Target, molybdenum cofactor guanylyltransferase from Pinirhizobacter: MSLHAALVLAGGRSTRMGRDKAMLPWHGRSLLDHMIGLAREAGIDHVYVSGDRPGYRSIPDLTPGLGPLGGLASAAAALPDGRLLVLAVDMPRLTPGLLRALMDDDSYWRASDGCVCYEGAPLPMALELRLDTRAAMTHCLAAGGRGASLRALQQRIGAHVLATTPAIELMLASGNTPADWEALSS

Starting minibinder: MNEEQAKALQRVLIKLAKEYKKEGQLNESDKKEFRDAFDALAELMDKDSEEFKELSKEFNEVLK

Backbone model:
């Protein structure tokens, strides 16, 4: 059975907000719960969380301290081949329709594409877990520095990068400070 | 990346290679992809250590 799942990257350090970003409130739920809900509303029944999050279907990071790509690589090692929607926790304005399209709209996927994502932000992305993309993750991590980024992975895989519209750009908005979150929630 | 993190990722590569080989899905191009990744991690390790020699031997056996 080919994987059809989502992964929320929630294992990073929460230093700039003074508290755990995944637990920030968003319209009556935690931000993490909101992002899981978006994936499920997009038709993705199996949602994993990277990191050590009791109460969630979490996948521990085998190599802590290697950033979001490290968390992704660790989760990928625990999952079978198939299609994985990868989400940041800090993008609450994403919509189920945009996420569903990345995972399920065949017109987005060229033959043999390993990844589809938008310009302007590395996440969300739909990623095929298969031999070459798994090896690419490890190679990028070994390179280090800028080579260990989600964008570097996308470049190595030859990701299909979709153009944005103003509406999509608003959906891709993210927050880093308390003021950012107040602006996003208005 | 430190050496412990590199070893952890090399063990992941070995695990994945075994799984693909078991299912008959490890052609020569695939083997090259795994070897390039393993070798990149090896640059971060003490190649004279017994641990590295054991990991390298196991990896080479899988890719035969």
């Amino acid at each position: 059975m080919s994987l059809h799942a989502a992964l929320v990257l929630a294992g990073g350090r929460s230093t700039r907000m003074g508290r755990d970003k995944a637990m920030l409130p968003w319209h009556g739920r935690s931000l993490l719960d909101h992002m899981i809900g978006l994936a499920r509303e997009a038709g993705i029944d199996h949602v994993y969380v990277s990191g050590d999050r009791p109460g969630y279907r979490s996948i521990p990071d085998l190599t802590p301290g290697l950033g979001p790509l490290g968390g992704l690589a660790s989760a990928a090692a625990a999952l079978p081949d198939g299609r994985l929607l990868v989400l940041a926790v800090d993008m609450p304005r994403l919509t189920p329709g945009l996420l569903r399209a990345l995972m399920d709209d065949d017109s987005y996927w060229r033959a043999s594409d390993g990844c589809v994502c938008y310009e302007g932000a590395p996440l969300p992305m739909a990623l095929e877990l298969r031999l070459d993309t798994r090896a690419a993750m490890t190679h990028c991590l070994a390179a280090g520095g800028r080579g260990a980024s989600l964008r570097a992975l996308q470049q190595r895989i030859g990701a299909h990068v979709l153009a944005t519209t103003p509406a999509i750009e608003l959906m891709l908005a993210s927050g880093n400070t308390p003021a950012d979150w107040e602006a996003l929630s208005s | 990346m430190n050496e412990e993190q590199a070893k952890a990722l090399q063990r992941v590569l070995i695990k994945l290679a075994k799984e693909y080989k078991k299912e008959g899905q490890l052609n020569e191009s695939d083997k090259k992809e795994f070897r390039d990744a393993f070798d990149a991690l090896a640059e971060l390790m003490d190649k004279d250590s017994e641990e590295f020699k054991e990991l390298s031997k196991e990896f080479n056996e899988v890719l035969k």

All structures and binding effects described here come from computation rather than experiment.

## Variant 1: p.Lys15Arg

Lys15, in the binder's first helix, hydrogen-bonds to the backbone of target Ala77. With p.Lys15Arg, predicted binding is much stronger, and this variant becomes the baseline. Arginine makes the same bond, while binder Glu33 gains contact with target Leu131. A guanidinium group offers more ways to reach a backbone carbonyl, but the contacts change too little to explain so large a gain.

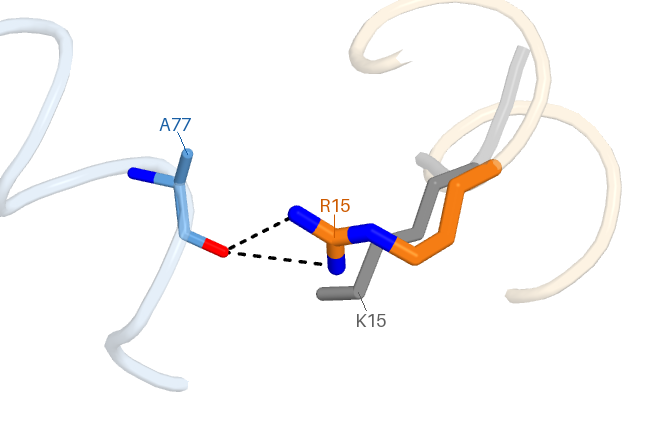
p.Lys15Arg beside target Ala77, with the old side chain in gray, the new one in orange and the target in blue. Dashes in these pictures mark polar contacts in a single prediction; the description keeps to bonds found in a majority of the models.

## Variant 2: p.Leu9Trp

Leu9, also in helix 1, rests against target Thr63 and Leu141. The p.Leu9Trp substitution is predicted to improve binding and is carried forward. Tryptophan keeps Leu141, reaches target Leu62, Ala73 and Ser74, and hydrogen-bonds to Thr63. The indole probably fills space that leucine leaves open, while its NH suits the polar threonine. Binder Ala37 and Ala40 also meet target His139, although Val12 and Glu33 loosen their contacts.

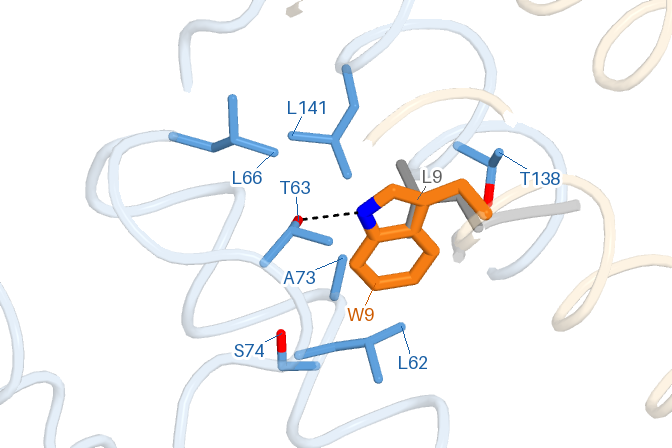
p.Leu9Trp among target Leu62, Thr63, Ala73, Ser74 and Leu141.

## Variant 3: p.Val12Thr + p.Phe34Leu + p.Leu44His + p.Lys47Leu

Val12 in helix 1 grazes target Leu62 and Ala77. In helix 2, Phe34 lies against target Leu131 and Ala135, and Leu44 brushes Ala142. Lys47, in the following loop, has no lasting target contact.

The combination is a better predicted binder and becomes the baseline. His44 packs against target Ala142 and hydrogen-bonds to its backbone, Leu34 keeps only Leu131, and Thr12 and Leu47 add nothing at the interface. Binder Trp9 gains target Thr138, and Glu33 forms a salt bridge with target Arg156. The new polar contacts may help, but no substitution can be credited alone.

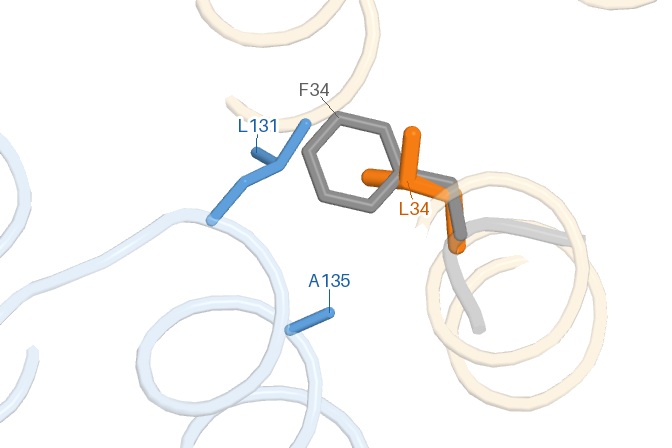
p.Phe34Leu beside target Leu131 and Ala135.

## Variant 4: p.Met1Phe

The binder's N-terminal Met1 lies against target Leu141 and Ala142. With p.Met1Phe, predicted binding is reduced, so methionine stays. Phenylalanine keeps these partners and adds target Leu66, but binder Gln5 loses both Leu66 and its hydrogen bond to the target Pro64 backbone. Binder Tyr20 also stops packing against target Asp81. The rigid ring may displace Gln5 where flexible methionine leaves it room.

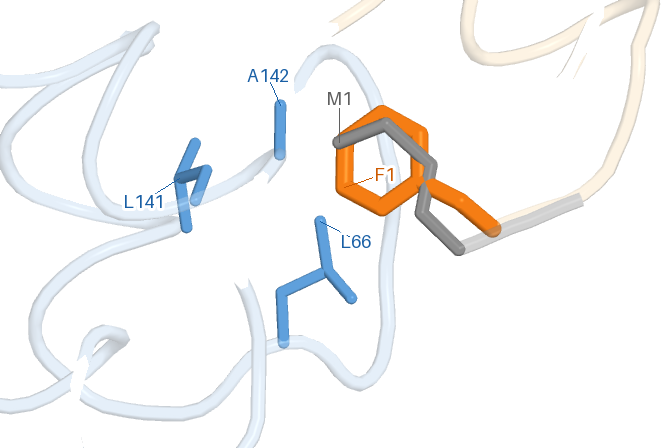
p.Met1Phe with target Leu66, Leu141 and Ala142.

## Variant 5: p.Glu33Asp

Glu33 in helix 2 touches target Asp132 and pairs with target Arg156. Predicted binding is essentially unchanged by p.Glu33Asp, and the baseline stands. The shorter aspartate only skims the target, and the Arg156 salt bridges from binder positions 33 and 36 both disappear. These ion pairs apparently contribute little, as is common where water competes for the charges.

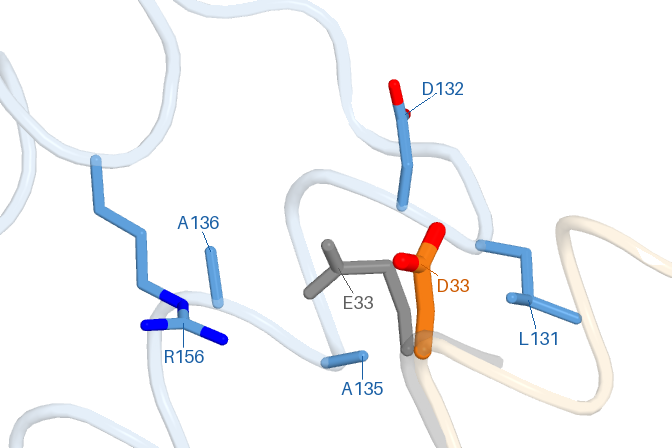
p.Glu33Asp near target Leu131, Asp132, Ala135 and Arg156.

## Variant 6: p.Trp9Ser

Binder Trp9 sits among target Leu62, Ala73, Ser74, Thr138 and Leu141 and hydrogen-bonds to Thr63. The p.Trp9Ser variant scores below the baseline and is dropped. Serine retains only a faint contact with Thr138, and binder Gln5 and Arg15 lose their bonds to the target backbone. Together with the leucine comparison, this suggests that the site needs bulk, which may also steady the rest of helix 1.

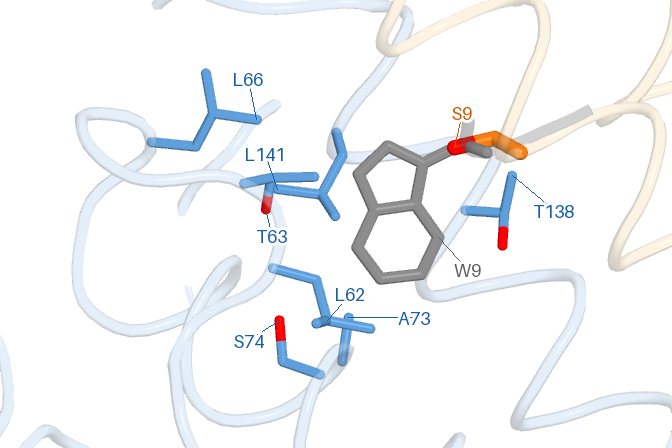
p.Trp9Ser with target Leu62, Thr63, Ala73, Ser74, Thr138 and Leu141.

## Variant 7: p.Asp30Ser + p.Ala37Glu + p.Ala40Lys + p.Leu41Phe

These positions run along binder helix 2. Asp30 touches target Leu131 and sits near the like-charged Asp132. Ala37 meets target Ala135, Thr138 and His139, Ala40 meets His139, and Leu41 lies against Thr138 and Ala142.

This variant is a far poorer predicted binder and is not kept. Ser30 removes the charge repulsion, Glu37 loses Thr138 but bonds to the His139 backbone, Lys40 adds Ala142, and Phe41 keeps leucine's partners. Elsewhere, binder Met1 loses target Ala142 and Gln5 loses target Leu66. Larger side chains may crowd the close fit between the helices, though the individual effects cannot be separated.

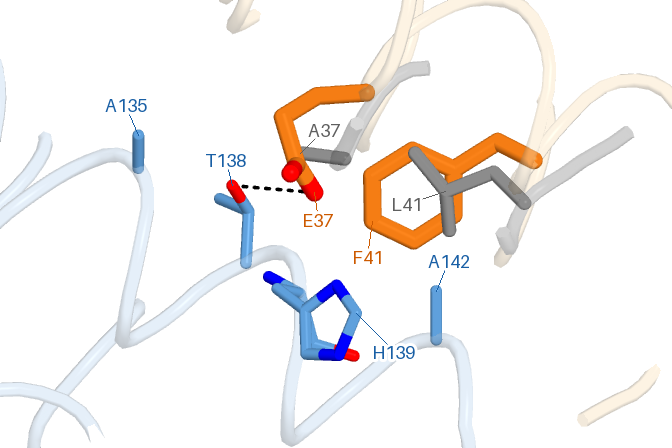
p.Ala37Glu + p.Leu41Phe against target Ala135, Thr138, His139 and Ala142.

## Variant 8: p.Asp36Leu + p.Phe38Trp + p.Met45Arg + p.Lys53Ile

Binder Asp36 forms a salt bridge with target Arg156. Phe38 in helix 2, Met45 in the next loop and Lys53 in helix 3 make no persistent target contact. The variant scores level with the baseline, which is retained. Leu36 only brushes target His139 and Arg156, and the other new residues stay clear of the interface. Unless opposing effects cancel, the salt bridge again looks dispensable.

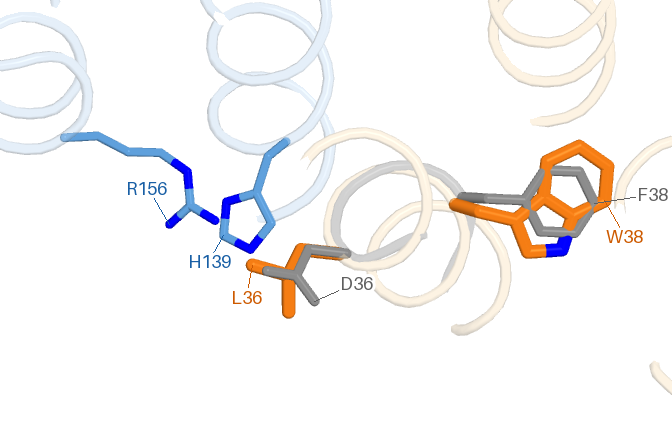
p.Asp36Leu + p.Phe38Trp, shown with target His139 and Arg156.

## Variant 9: p.Ala8Thr

Ala8 in helix 1 makes glancing contact with target Leu62 and Thr63. With p.Ala8Thr, predicted binding is about the same, and alanine stays. Threonine packs against Thr63, but this small addition may be too peripheral to matter, or may be offset by threonine's lower helix propensity.

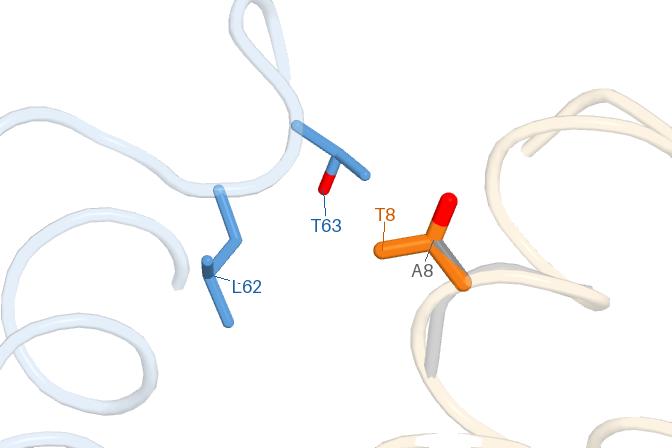
p.Ala8Thr beside target Leu62 and Thr63.

## Variant 10: p.Leu13Asn

Leu13 in helix 1 contacts target Ala135 and Thr138. The p.Leu13Asn substitution leaves predicted binding effectively unchanged and is not adopted. Asparagine loses Ala135 but hydrogen-bonds to Thr138, and binder Ser29 and Asp30 gain bonds to target Asp132. Meanwhile, binder Arg15, Leu16 and Ala37 lose contact with target Ala77, Arg134 and Thr138, respectively. The gains and losses plausibly balance.

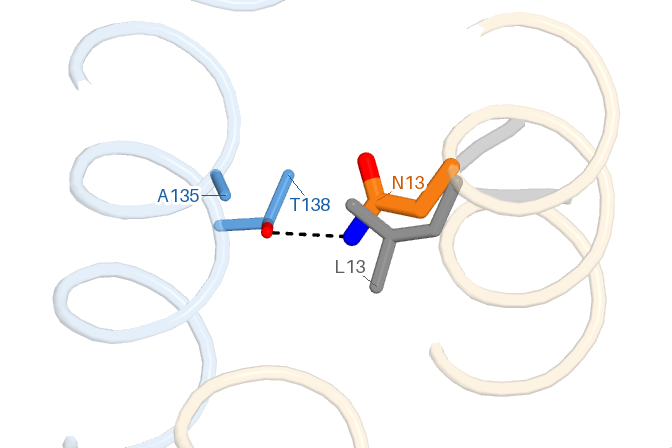
p.Leu13Asn with target Ala135 and Thr138.

## Variant 11: p.Asp36Arg

Binder Asp36 pairs with target Arg156, and p.Asp36Arg reverses its charge. The variant scores about the same as the baseline, so aspartate remains. Arg36 now places a positive charge near Arg156 with no evident penalty. Long, flexible side chains can probably keep their charges solvated here, which fits the tolerance of leucine at this position.

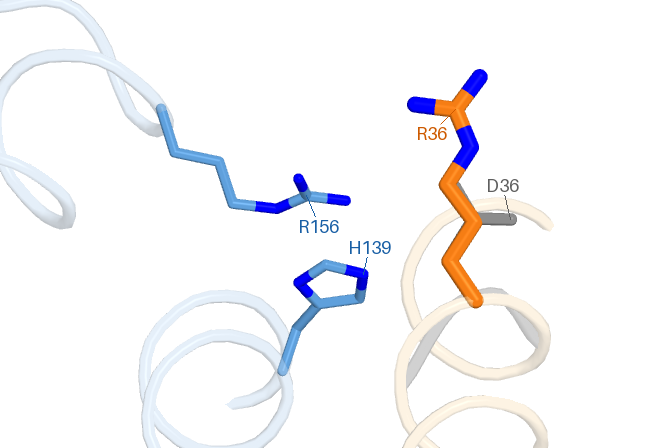
p.Asp36Arg near target His139 and Arg156.

## Variant 12: p.Met1Tyr + p.Arg15Lys + p.Glu33Leu + p.Asp36Glu

Binder Met1 touches target Leu141 and Ala142, and Arg15 bonds to the target Ala77 backbone. Glu33 contacts target Asp132 and, like Asp36, pairs with target Arg156.

Together the substitutions are predicted to impair binding, and none is kept. Tyr1 trades Leu141 for Leu66 and bonds to the Ala142 backbone, while binder Gln5 again loses Leu66. Lys15 makes no stable contact, Leu33 keeps only Asp132, and Glu36 preserves its salt bridge. The aromatic N-terminus and the return to lysine are both plausible causes given variants 4 and 1, but neither is isolated here.

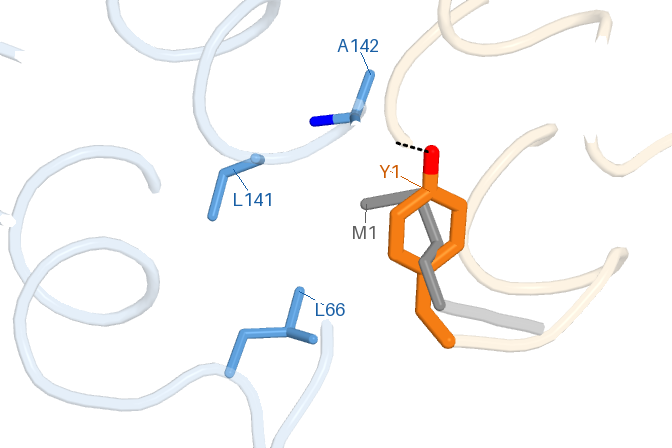
p.Met1Tyr with target Leu66, Leu141 and Ala142.

## Variant 13: p.Arg15Asn

Binder Arg15 hydrogen-bonds to the backbone of target Ala77. Predicted binding holds roughly steady with p.Arg15Asn, and the baseline keeps arginine. The shorter asparagine has no lasting target contact, and binder Tyr20 loses its hydrogen bond to target Arg134. The Ala77 bond therefore seems unnecessary in this background, and arginine's earlier advantage over lysine remains unexplained.

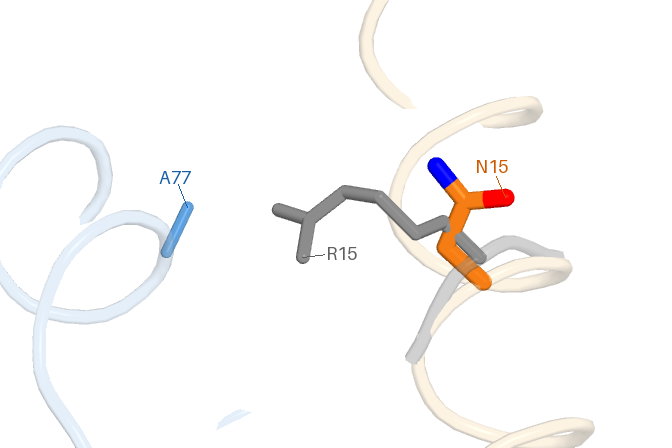
p.Arg15Asn near target Ala77.

## Variant 14: p.Lys22Ala

Lys22, late in binder helix 1, does not engage the target. The p.Lys22Ala variant scores on a par with the baseline and is not carried forward. Alanine makes no contact either, and since both residues suit a helix, little change is expected.

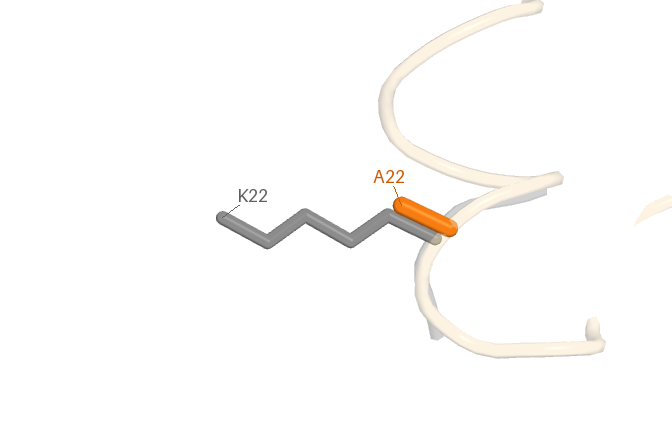
p.Lys22Ala, with no target residue close enough to be drawn.

## Variant 15: p.Leu16Val + p.Asp30Glu + p.Leu41Phe + p.Leu44His position, p.His44Arg

Binder Leu16 lies against target Arg134, and Asp30 against target Leu131, near Asp132. Leu41 contacts target Thr138 and Ala142, while His44 packs against Ala142 and bonds to its backbone.

Predicted binding is weaker, and the baseline stands. Val16 nearly loses Arg134, Glu30 and Phe41 keep their packing partners, and Arg44 bonds to the backbone of target Ala142 and Ala143 but gives up the packing. Binder Met1 and Gln5 lose the same contacts as in variant 7, which also carries Phe41. That ring may shift the binder, although it is never tested alone.

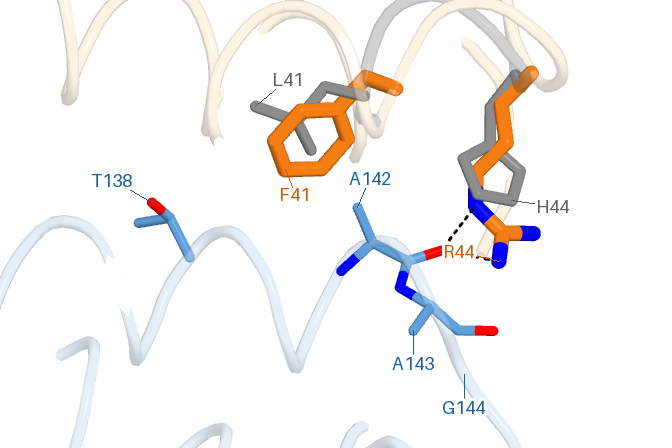
p.Leu41Phe + p.His44Arg with target Thr138, Ala142, Ala143 and Gly144.

## What the predictions favor

The best design is variant 3, a far better predicted binder than the start. It carries p.Leu9Trp + p.Val12Thr + p.Lys15Arg + p.Phe34Leu + p.Leu44His + p.Lys47Leu.

Final sequence: MNEEQAKAWQRTLIRLAKEYKKEGQLNESDKKELRDAFDALAEHMDLDSEEFKELSKEFNEVLK

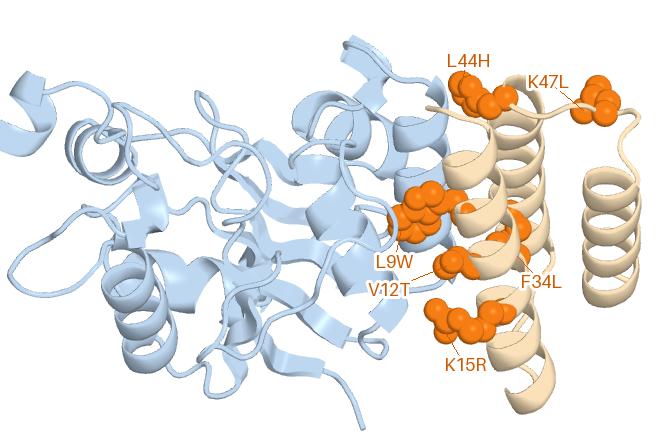
The final complex, with the target in pale blue, the binder in pale orange and side chains that differ from the start as orange spheres.

The clearest preference is for tryptophan at binder position 9, filling the space between target Leu62, Ala73, Ser74 and Leu141 and bonding to Thr63. Nearby, the predictions favor flexible Met1 and an undisturbed Gln5, whose contact with target Leu66 is missing in every variant with weaker predicted binding. Arginine is favored over lysine at position 15, though asparagine does about as well in the later design. Binder Leu16 and Tyr20, neither varied alone, extend the interface to target Asp81, Leu131 and Arg134.

Along helix 2, the favored pattern is Leu34 against target Leu131, small Ala37 and Ala40 against target His139, and Leu41 and His44 at target Ala142, although this rests on combined substitutions. Position 13 accepts leucine or asparagine, and salt bridges to target Arg156 appear optional. The changes to avoid are a small residue at position 9, an aromatic ring at position 1, and combinations that add bulk at positions 37, 40 and 41.